# A nanobody against a bacterial DUF2442 domain-containing protein

This site on a bacterial DUF2442 domain-containing protein mixes acidic side chains with nonpolar surface and exposed backbone. A binder has to cover the greasy parts without stranding polar groups that would otherwise bond to water.

Target sequence: MYWDVVEARVVDHLEFMVTFADGLTGRVRMLPSHLRGVFEKLQEPAVFSQLSVVDGFVSWPGELDLAPDAMYDEIKQNGVWVLS

Starting nanobody: EVQLVESGGGLVQPGGSLRLSCAASGFTFSYTYMYWVRQAPGKGLEWVSEISTYKGTTKYPQSVRGRFTISRDNAKNTLYLQMNSLRPEDTAVYYCAKQLIGLRSRDPVLSIDVRGQGTLVTVSS

Modelled complex:
């Protein structure tokens, strides 16, 4: 899918760059207030830094994913997505 | 305030069909993974369907695959579950559930952000 993530790298705590299959690139920043429940662990730098790409998703240990399709639309429109 | 309000439950005979609806408000519905989960009497929660954001990719456990269909109408902020070929073991309270915007966990039962009050489905002769 053109909105599949092919590369992601951490650029700061709770912030990373992504590249999609069609070459679109952009930045994602996750606000601590958005990370509730099982996602609270992403606020730990050691957990956040283990970000990887799995099957077109940005993923962290514990089977925690960020969906690419909503992210693609936000990045295409704005260049950045702040999850808040 | 996030609200999820289920409707459409009722009594149906085995082999029958029901369509459940969930009215959603208070969040960006089109960016949010949505789920149906159910709880049979005296049992824990069981995941029965997942639908991705506006692109509409669906997943089902083997217990309901081929019989249940999840769908969404993002213009109406409404989630649906079409249940066909119902069996007595489908008797449960069915809950509409959401994940945090943009996020997904591969274990939806353990990671649900919010669920509604539920709607009872009884499948009995």
């Amino acid at each position: 899918m053109y909105w599949d993530v092919v590369e992601a790298r951490v650029v700061d705590h709770l912030e990373f760059m992504v590249t999609f299959a069609d070459g679109l690139t952009g930045r994602v920043r996750m606000l601590p207030s958005h990370l509730r429940g099982v996602f609270e662990k992403l606020q730990e730098p050691a957990v956040f830094s283990q970000l990887s790409v799995v099957d077109g998703f940005v993923s962290w240990p514990g089977e925690l994913d960020l969906a690419p399709d909503a992210m693609y639309d936000e990045i295409k429109q704005n260049g950045v997505w702040v999850l808040s | 305030e996030v609200q999820l309000v289920e409707s459409g439950g009722g009594l149906v005979q085995p082999g029958g069909s029901l369509r459940l609806s969930c009215a959603a408000s208070g969040f960006t519905f089109s960016y949010t993974y949505m789920y149906w989960v159910r709880q049979a009497p005296g049992k824990g929660l069981e995941w029965v369907s997942e639908i991705s954001t506006y692109k509409g990719t669906t997943k089902y456990p083997q217990s309901v695959r081929g019989r249940f269909t999840i769908s969404r109408d993002n213009a109406k902020n409404t989630l649906y579950l079409q249940m066909n070929s119902l069996r007595p073991e489908d008797t449960a309270v069915y809950y509409c559930a959401k994940q945090l915007i943009g996020l997904r966990s591969r274990d939806p039962v353990l990671s649900i952000d919010v669920r509604g009050q539920g709607t009872l489905v009884t499948v009995s002769s």

All structures and shifts in binding described here are computed from predicted interfaces, not measured. Numbering is sequential along each chain rather than by an antibody scheme, and each step is made from, and compared with, the best design so far.

## The middle of CDR3 and its CDR1 and CDR2 neighbours

Step 1 makes G102V and L103I in the binder's CDR3. G102 shares a backbone hydrogen bond with target A67, and L103 rests against target F39 and L66. Predicted affinity is lower, and both changes are dropped. The variant cannot be placed reliably, so crowding by the branched side chains is only a possibility.

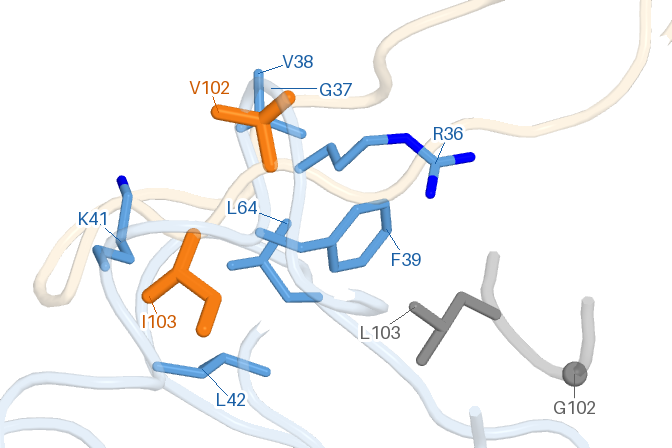
G102V and L103I laid onto the earlier pose near target V38, F39 and L64, with old side chains gray, new ones orange and target residues blue. Throughout, dashed lines are the polar contacts of just the one model drawn; a bond that most other predictions lack is treated as absent in the text.

Step 2 pairs I101V with G102Y, at residues whose backbones bond to target H34 and A67, respectively. The modelled interaction gets weaker, so the starting design stays. No dependable structure emerges, but a side chain at 102 may obstruct the close backbone approach that glycine allows.

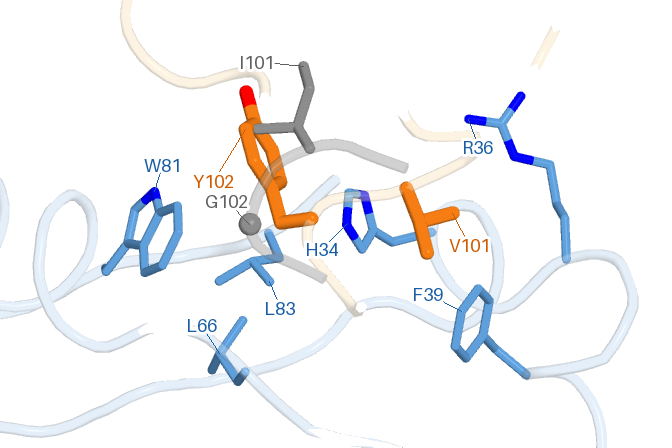
I101V and G102Y near target H34, F39, L66 and W81.

Step 3 combines Y54I in CDR2 with S105T in CDR3. Y54 lies against target D73 and hydrogen-bonds to it, while S105 grazes target F39, E63 and L64. Predicted affinity is higher, and both changes carry forward. I54 contacts target A70 and D73, the backbones of binder I54 and K55 bond to target D69, and T105 meets target F39. Binder L103 also reaches target L83. The smaller isoleucine may let CDR2 settle closer, though neither change is isolated.

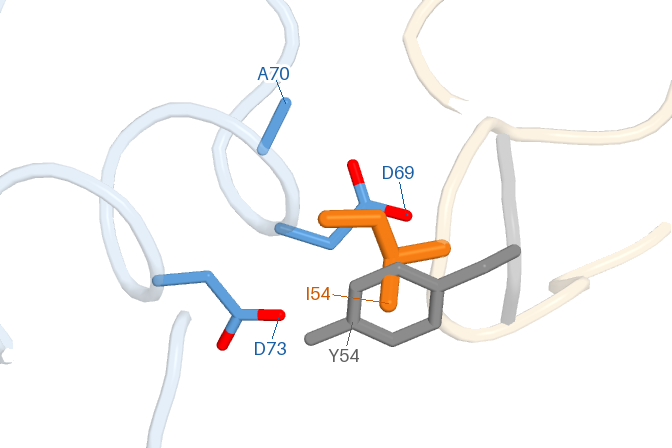
Y54I beside target D69, A70 and D73.

Step 4 introduces L103E and T105S. Both old residues touch target F39, and L103 also touches target L66 and L83. The pair is expected to reduce affinity sharply and is discarded. The binding geometry is uncertain, but burying a carboxylate among nonpolar residues is a likely cost.

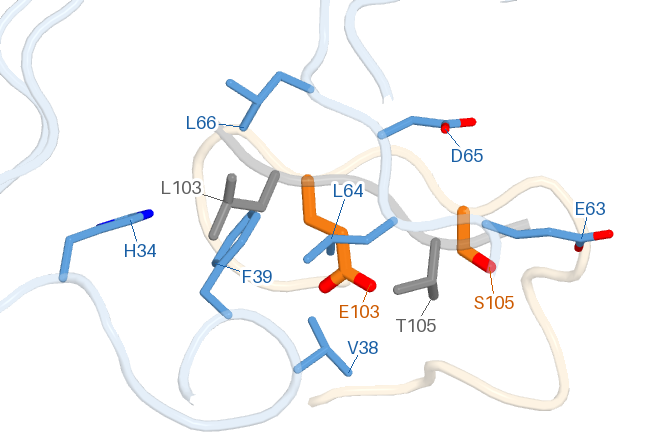
L103E and T105S with target H34, F39, D65 and L66.

Step 5 tries L103K at the same nonpolar patch, along with Y31N in CDR1, where the tyrosine contacts target A70 and hydrogen-bonds to target E74. Predicted affinity is much lower, and neither is kept. There is no trustworthy pose to inspect. The patch may reject either charge, although losing the ring at 31 could also matter.

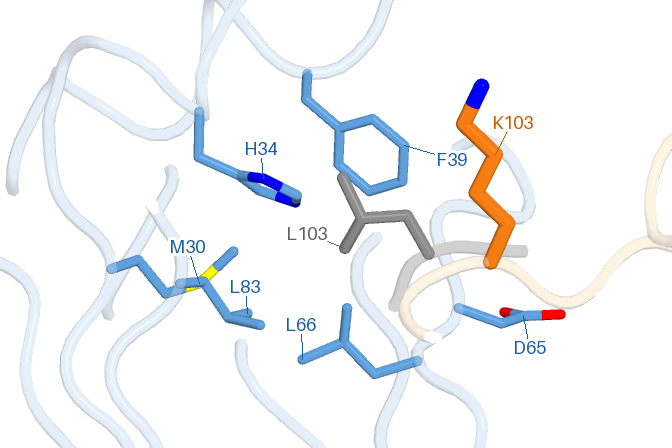
L103K among target M30, H34, F39, L66 and L83.

Step 6 applies I54Y and G102M. I54 engages target D69, A70 and D73, while G102 pairs with the backbone of target A67. The modelled interaction gets far weaker, leaving the step 3 design in place. As with valine and tyrosine at 102, the complex cannot be modelled with confidence, which suggests a need for glycine, though each came with a second change.

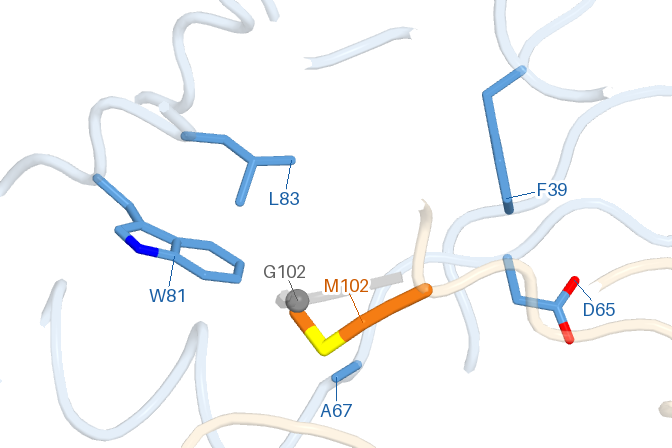
G102M laid onto the earlier pose near target F39, D65, A67 and W81.

## CDR3 beside target V38 and F39

Step 7 makes L100P and S111G. L100 leans on target R36 and F39, and S111 on target V38. Predicted affinity is much higher, making this the best design so far. P100 retains contact with target F39, while G111 only skims the surface and binder Q99 largely loses its F39 contact. Binder Y31 gains packing against target D73 and W81, plus a hydrogen bond to D73. Proline's rigidity and glycine's small size may together reseat the nanobody.

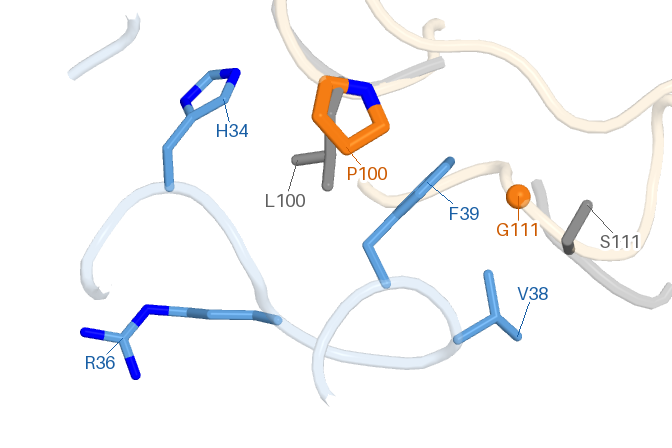
L100P and S111G with target H34, R36, V38 and F39.

## CDR1 and CDR2 along the acidic helix

Step 8 joins Y31F with S52I. Y31 contacts target A70, D73, E74 and W81, hydrogen-bonding to both acids, whereas S52 just brushes target D69. These changes are expected to reduce affinity greatly and are set aside. F31 keeps only the A70 and E74 packing, and I52 finds no lasting partner. The missing hydroxyl is a plausible cause, but the isoleucine may contribute.

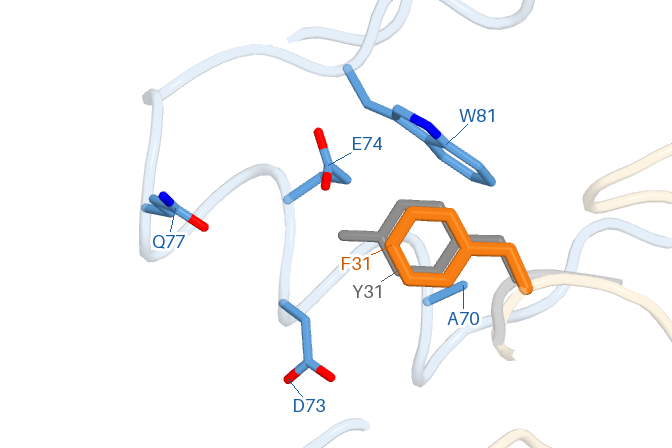
Y31F facing target A70, D73, E74 and W81.

Step 9 replaces that same hydrogen-bonding tyrosine on its own, with Y31R. The modelled interaction gets weaker, so tyrosine stays. R31 touches target A70 and forms a salt bridge with target E74, and binder K55 forms one with target D73. Charge pairing apparently cannot repay the loss of tyrosine's broader packing and hydrogen bonds.

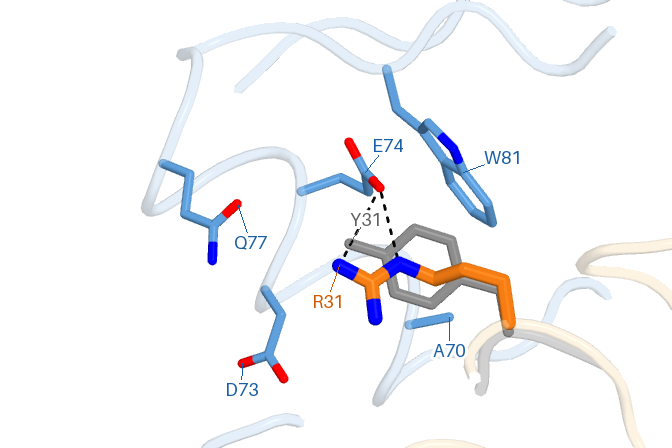
Y31R facing target A70, D73, E74 and W81.

## CDR3 along the target strand and around F39

Step 10 makes I54H and R104N. I54 sits against target D69, A70 and D73. R104 touches target F57 and holds target D65 through both a backbone hydrogen bond and a salt bridge. Predicted affinity is far lower, and the pair is dropped. N104 keeps only the backbone bond, while H54 touches target D69 without bonding to it. Either the lost charge or the looser CDR2 fit could be responsible.

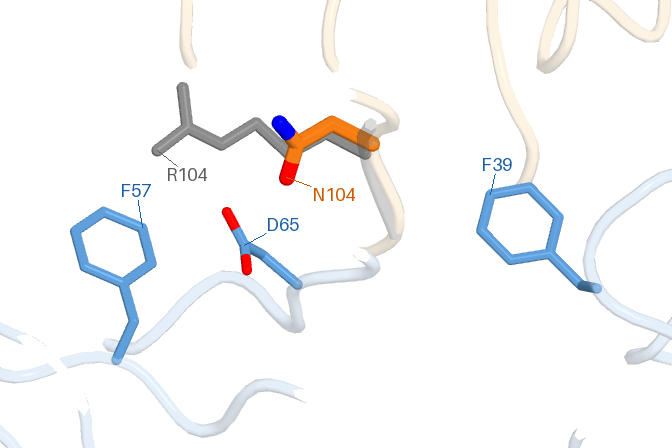
R104N with target F39, F57 and D65.

Step 11 combines R106S and G111L. R106 bonds to target S59 and the backbone of target E63, and forms a salt bridge with target D65. G111 hardly reaches target V38 and F39. The modelled interaction becomes much weaker, so neither carries forward. S106 hydrogen-bonds to E63 but loses D65, and L111 presses on V38 and F39. Binder Y31 also loses its bond to target D73, so a shifted pose may compound the lost salt bridge.

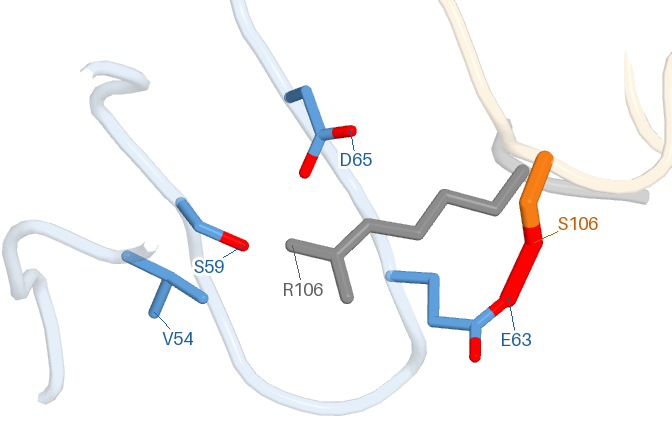
R106S with target S59, E63 and D65.

Step 12 brings Q99L and G111W to positions that only graze target F39 and, for G111, V38. A large reduction in affinity is expected, and both are rejected. L99 adds no contact, while W111 meets target V38 and binder Y31 loses its hold on target D73. Bulk at 111 may disturb the interface well beyond its own neighbours.

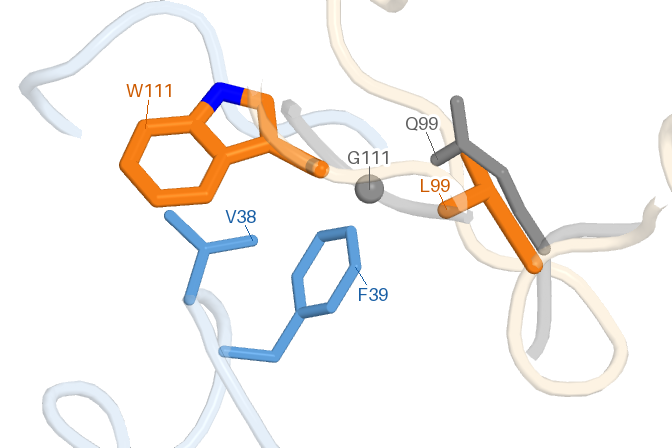
Q99L and G111W beside target V38 and F39.

Step 13 makes T105S alone, removing a methyl group from a residue that rests on target F39. It is expected to enhance affinity greatly and is kept. S105 makes only glancing contacts, but binder L103 now touches target H34, and binder Y31 bonds to the backbone of target E74. Other contacts disappear, so the size of the gain is not fully explained; serine may let the loop settle better. In hindsight, Y54I probably drove step 3.

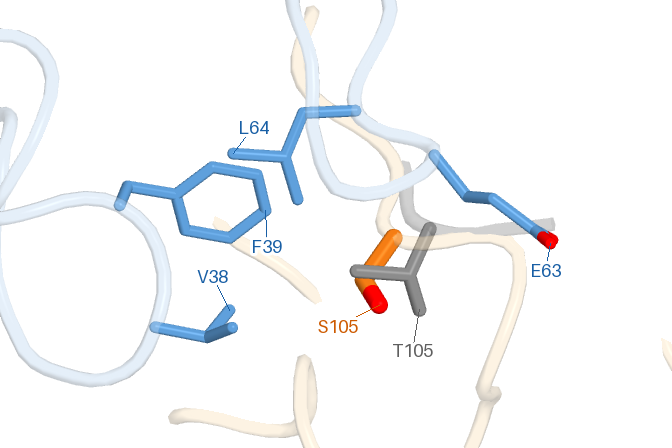
T105S near target V38, F39, E63 and L64.

## Side-chain packing across the CDRs

Step 14 makes Y33I in CDR1, where the ring lies against target A67. Predicted affinity is much lower, and Y33 is retained. I33 scarcely reaches A67, and binder Y31 loses its bonds to target D73 and the E74 backbone. The ring probably helps position the whole loop.

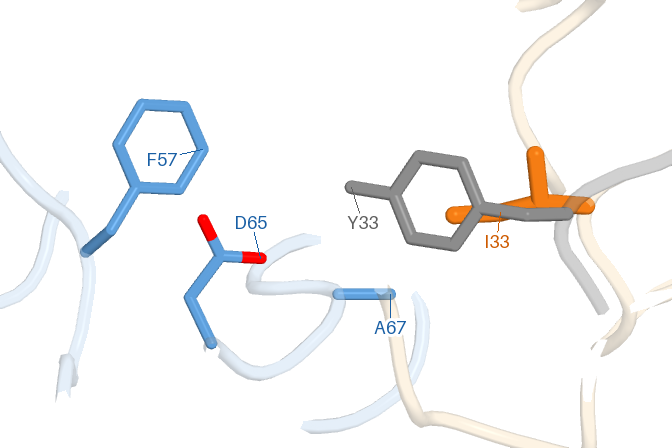
Y33I near target F57, D65 and A67.

Step 15 isolates L103I, at a leucine touching target H34, F39 and L66. Predicted affinity is essentially unchanged, and leucine stays. I103 loses H34 but keeps F39 and L66, which seems sufficient. This points toward G102V as the problem in step 1, albeit in a different background.

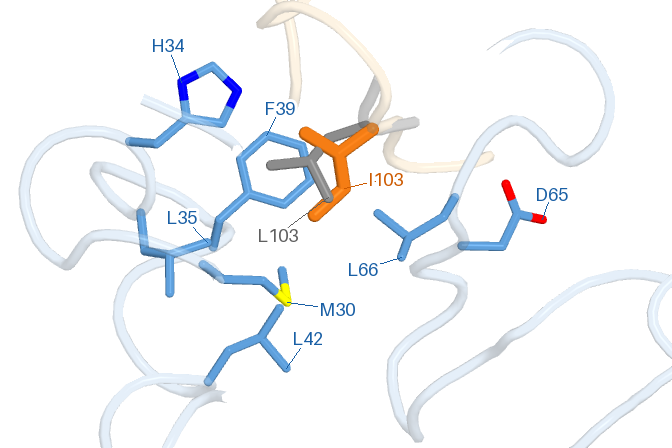
L103I among target M30, H34, F39 and L66.

Step 16 pairs I54S with G111F. I54 contacts target D69 and D73, and G111 lies at the fringe of target V38 and F39. The modelled interaction gets far weaker, and neither is adopted. S54 hydrogen-bonds to D69 but gives up the packing. F111 spreads across target R36 through F39, while binder K98 nears the like-charged R36 and binder Y31 loses hydrogen bonds. Added contact at 111 again seems to come at a price, though I54S may share the blame.

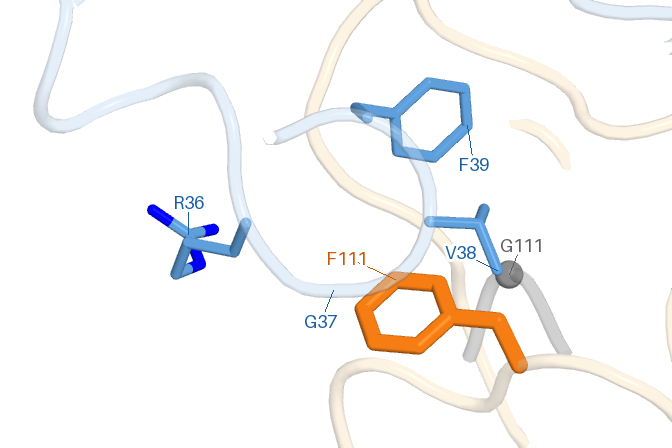
G111F against target R36, G37, V38 and F39.

## What this target wants from a binder

The highest-ranked design comes from step 13. It differs from the start by Y54I, L100P and S111G, and its predicted affinity is far higher.

Final nanobody: EVQLVESGGGLVQPGGSLRLSCAASGFTFSYTYMYWVRQAPGKGLEWVSEISTIKGTTKYPQSVRGRFTISRDNAKNTLYLQMNSLRPEDTAVYYCAKQPIGLRSRDPVLGIDVRGQGTLVTVSS

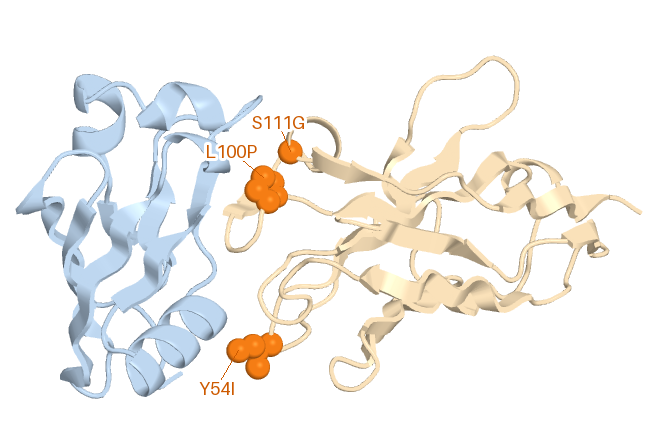
The whole final complex, with the target pale blue, the binder pale orange and side chains that differ from the start as orange spheres.

The predictions favor a CDR3 whose backbone pairs with target E63, D65 and A67, with glycine at 102, leucine or isoleucine at 103 against target F39 and L66, and arginines at 104 and 106 beside target D65. On and near the acidic helix, they favor a hydrogen-bonding tyrosine at binder position 31, tyrosine at 33 and isoleucine at 54. Around target V38 and F39, they prefer binder P100 with the small S105 and G111.

They disfavor charge at 103, any side chain at 102, threonine at 105, bulk at 111 and short neutral replacements for the arginines. Only positions 31, 33, 103 and 105 are tested by single changes, so the other preferences, and the warning about charge at 103, rest on pairs. A new contact is best weighed against what it displaces, especially binder Y31's hydrogen bond to target D73.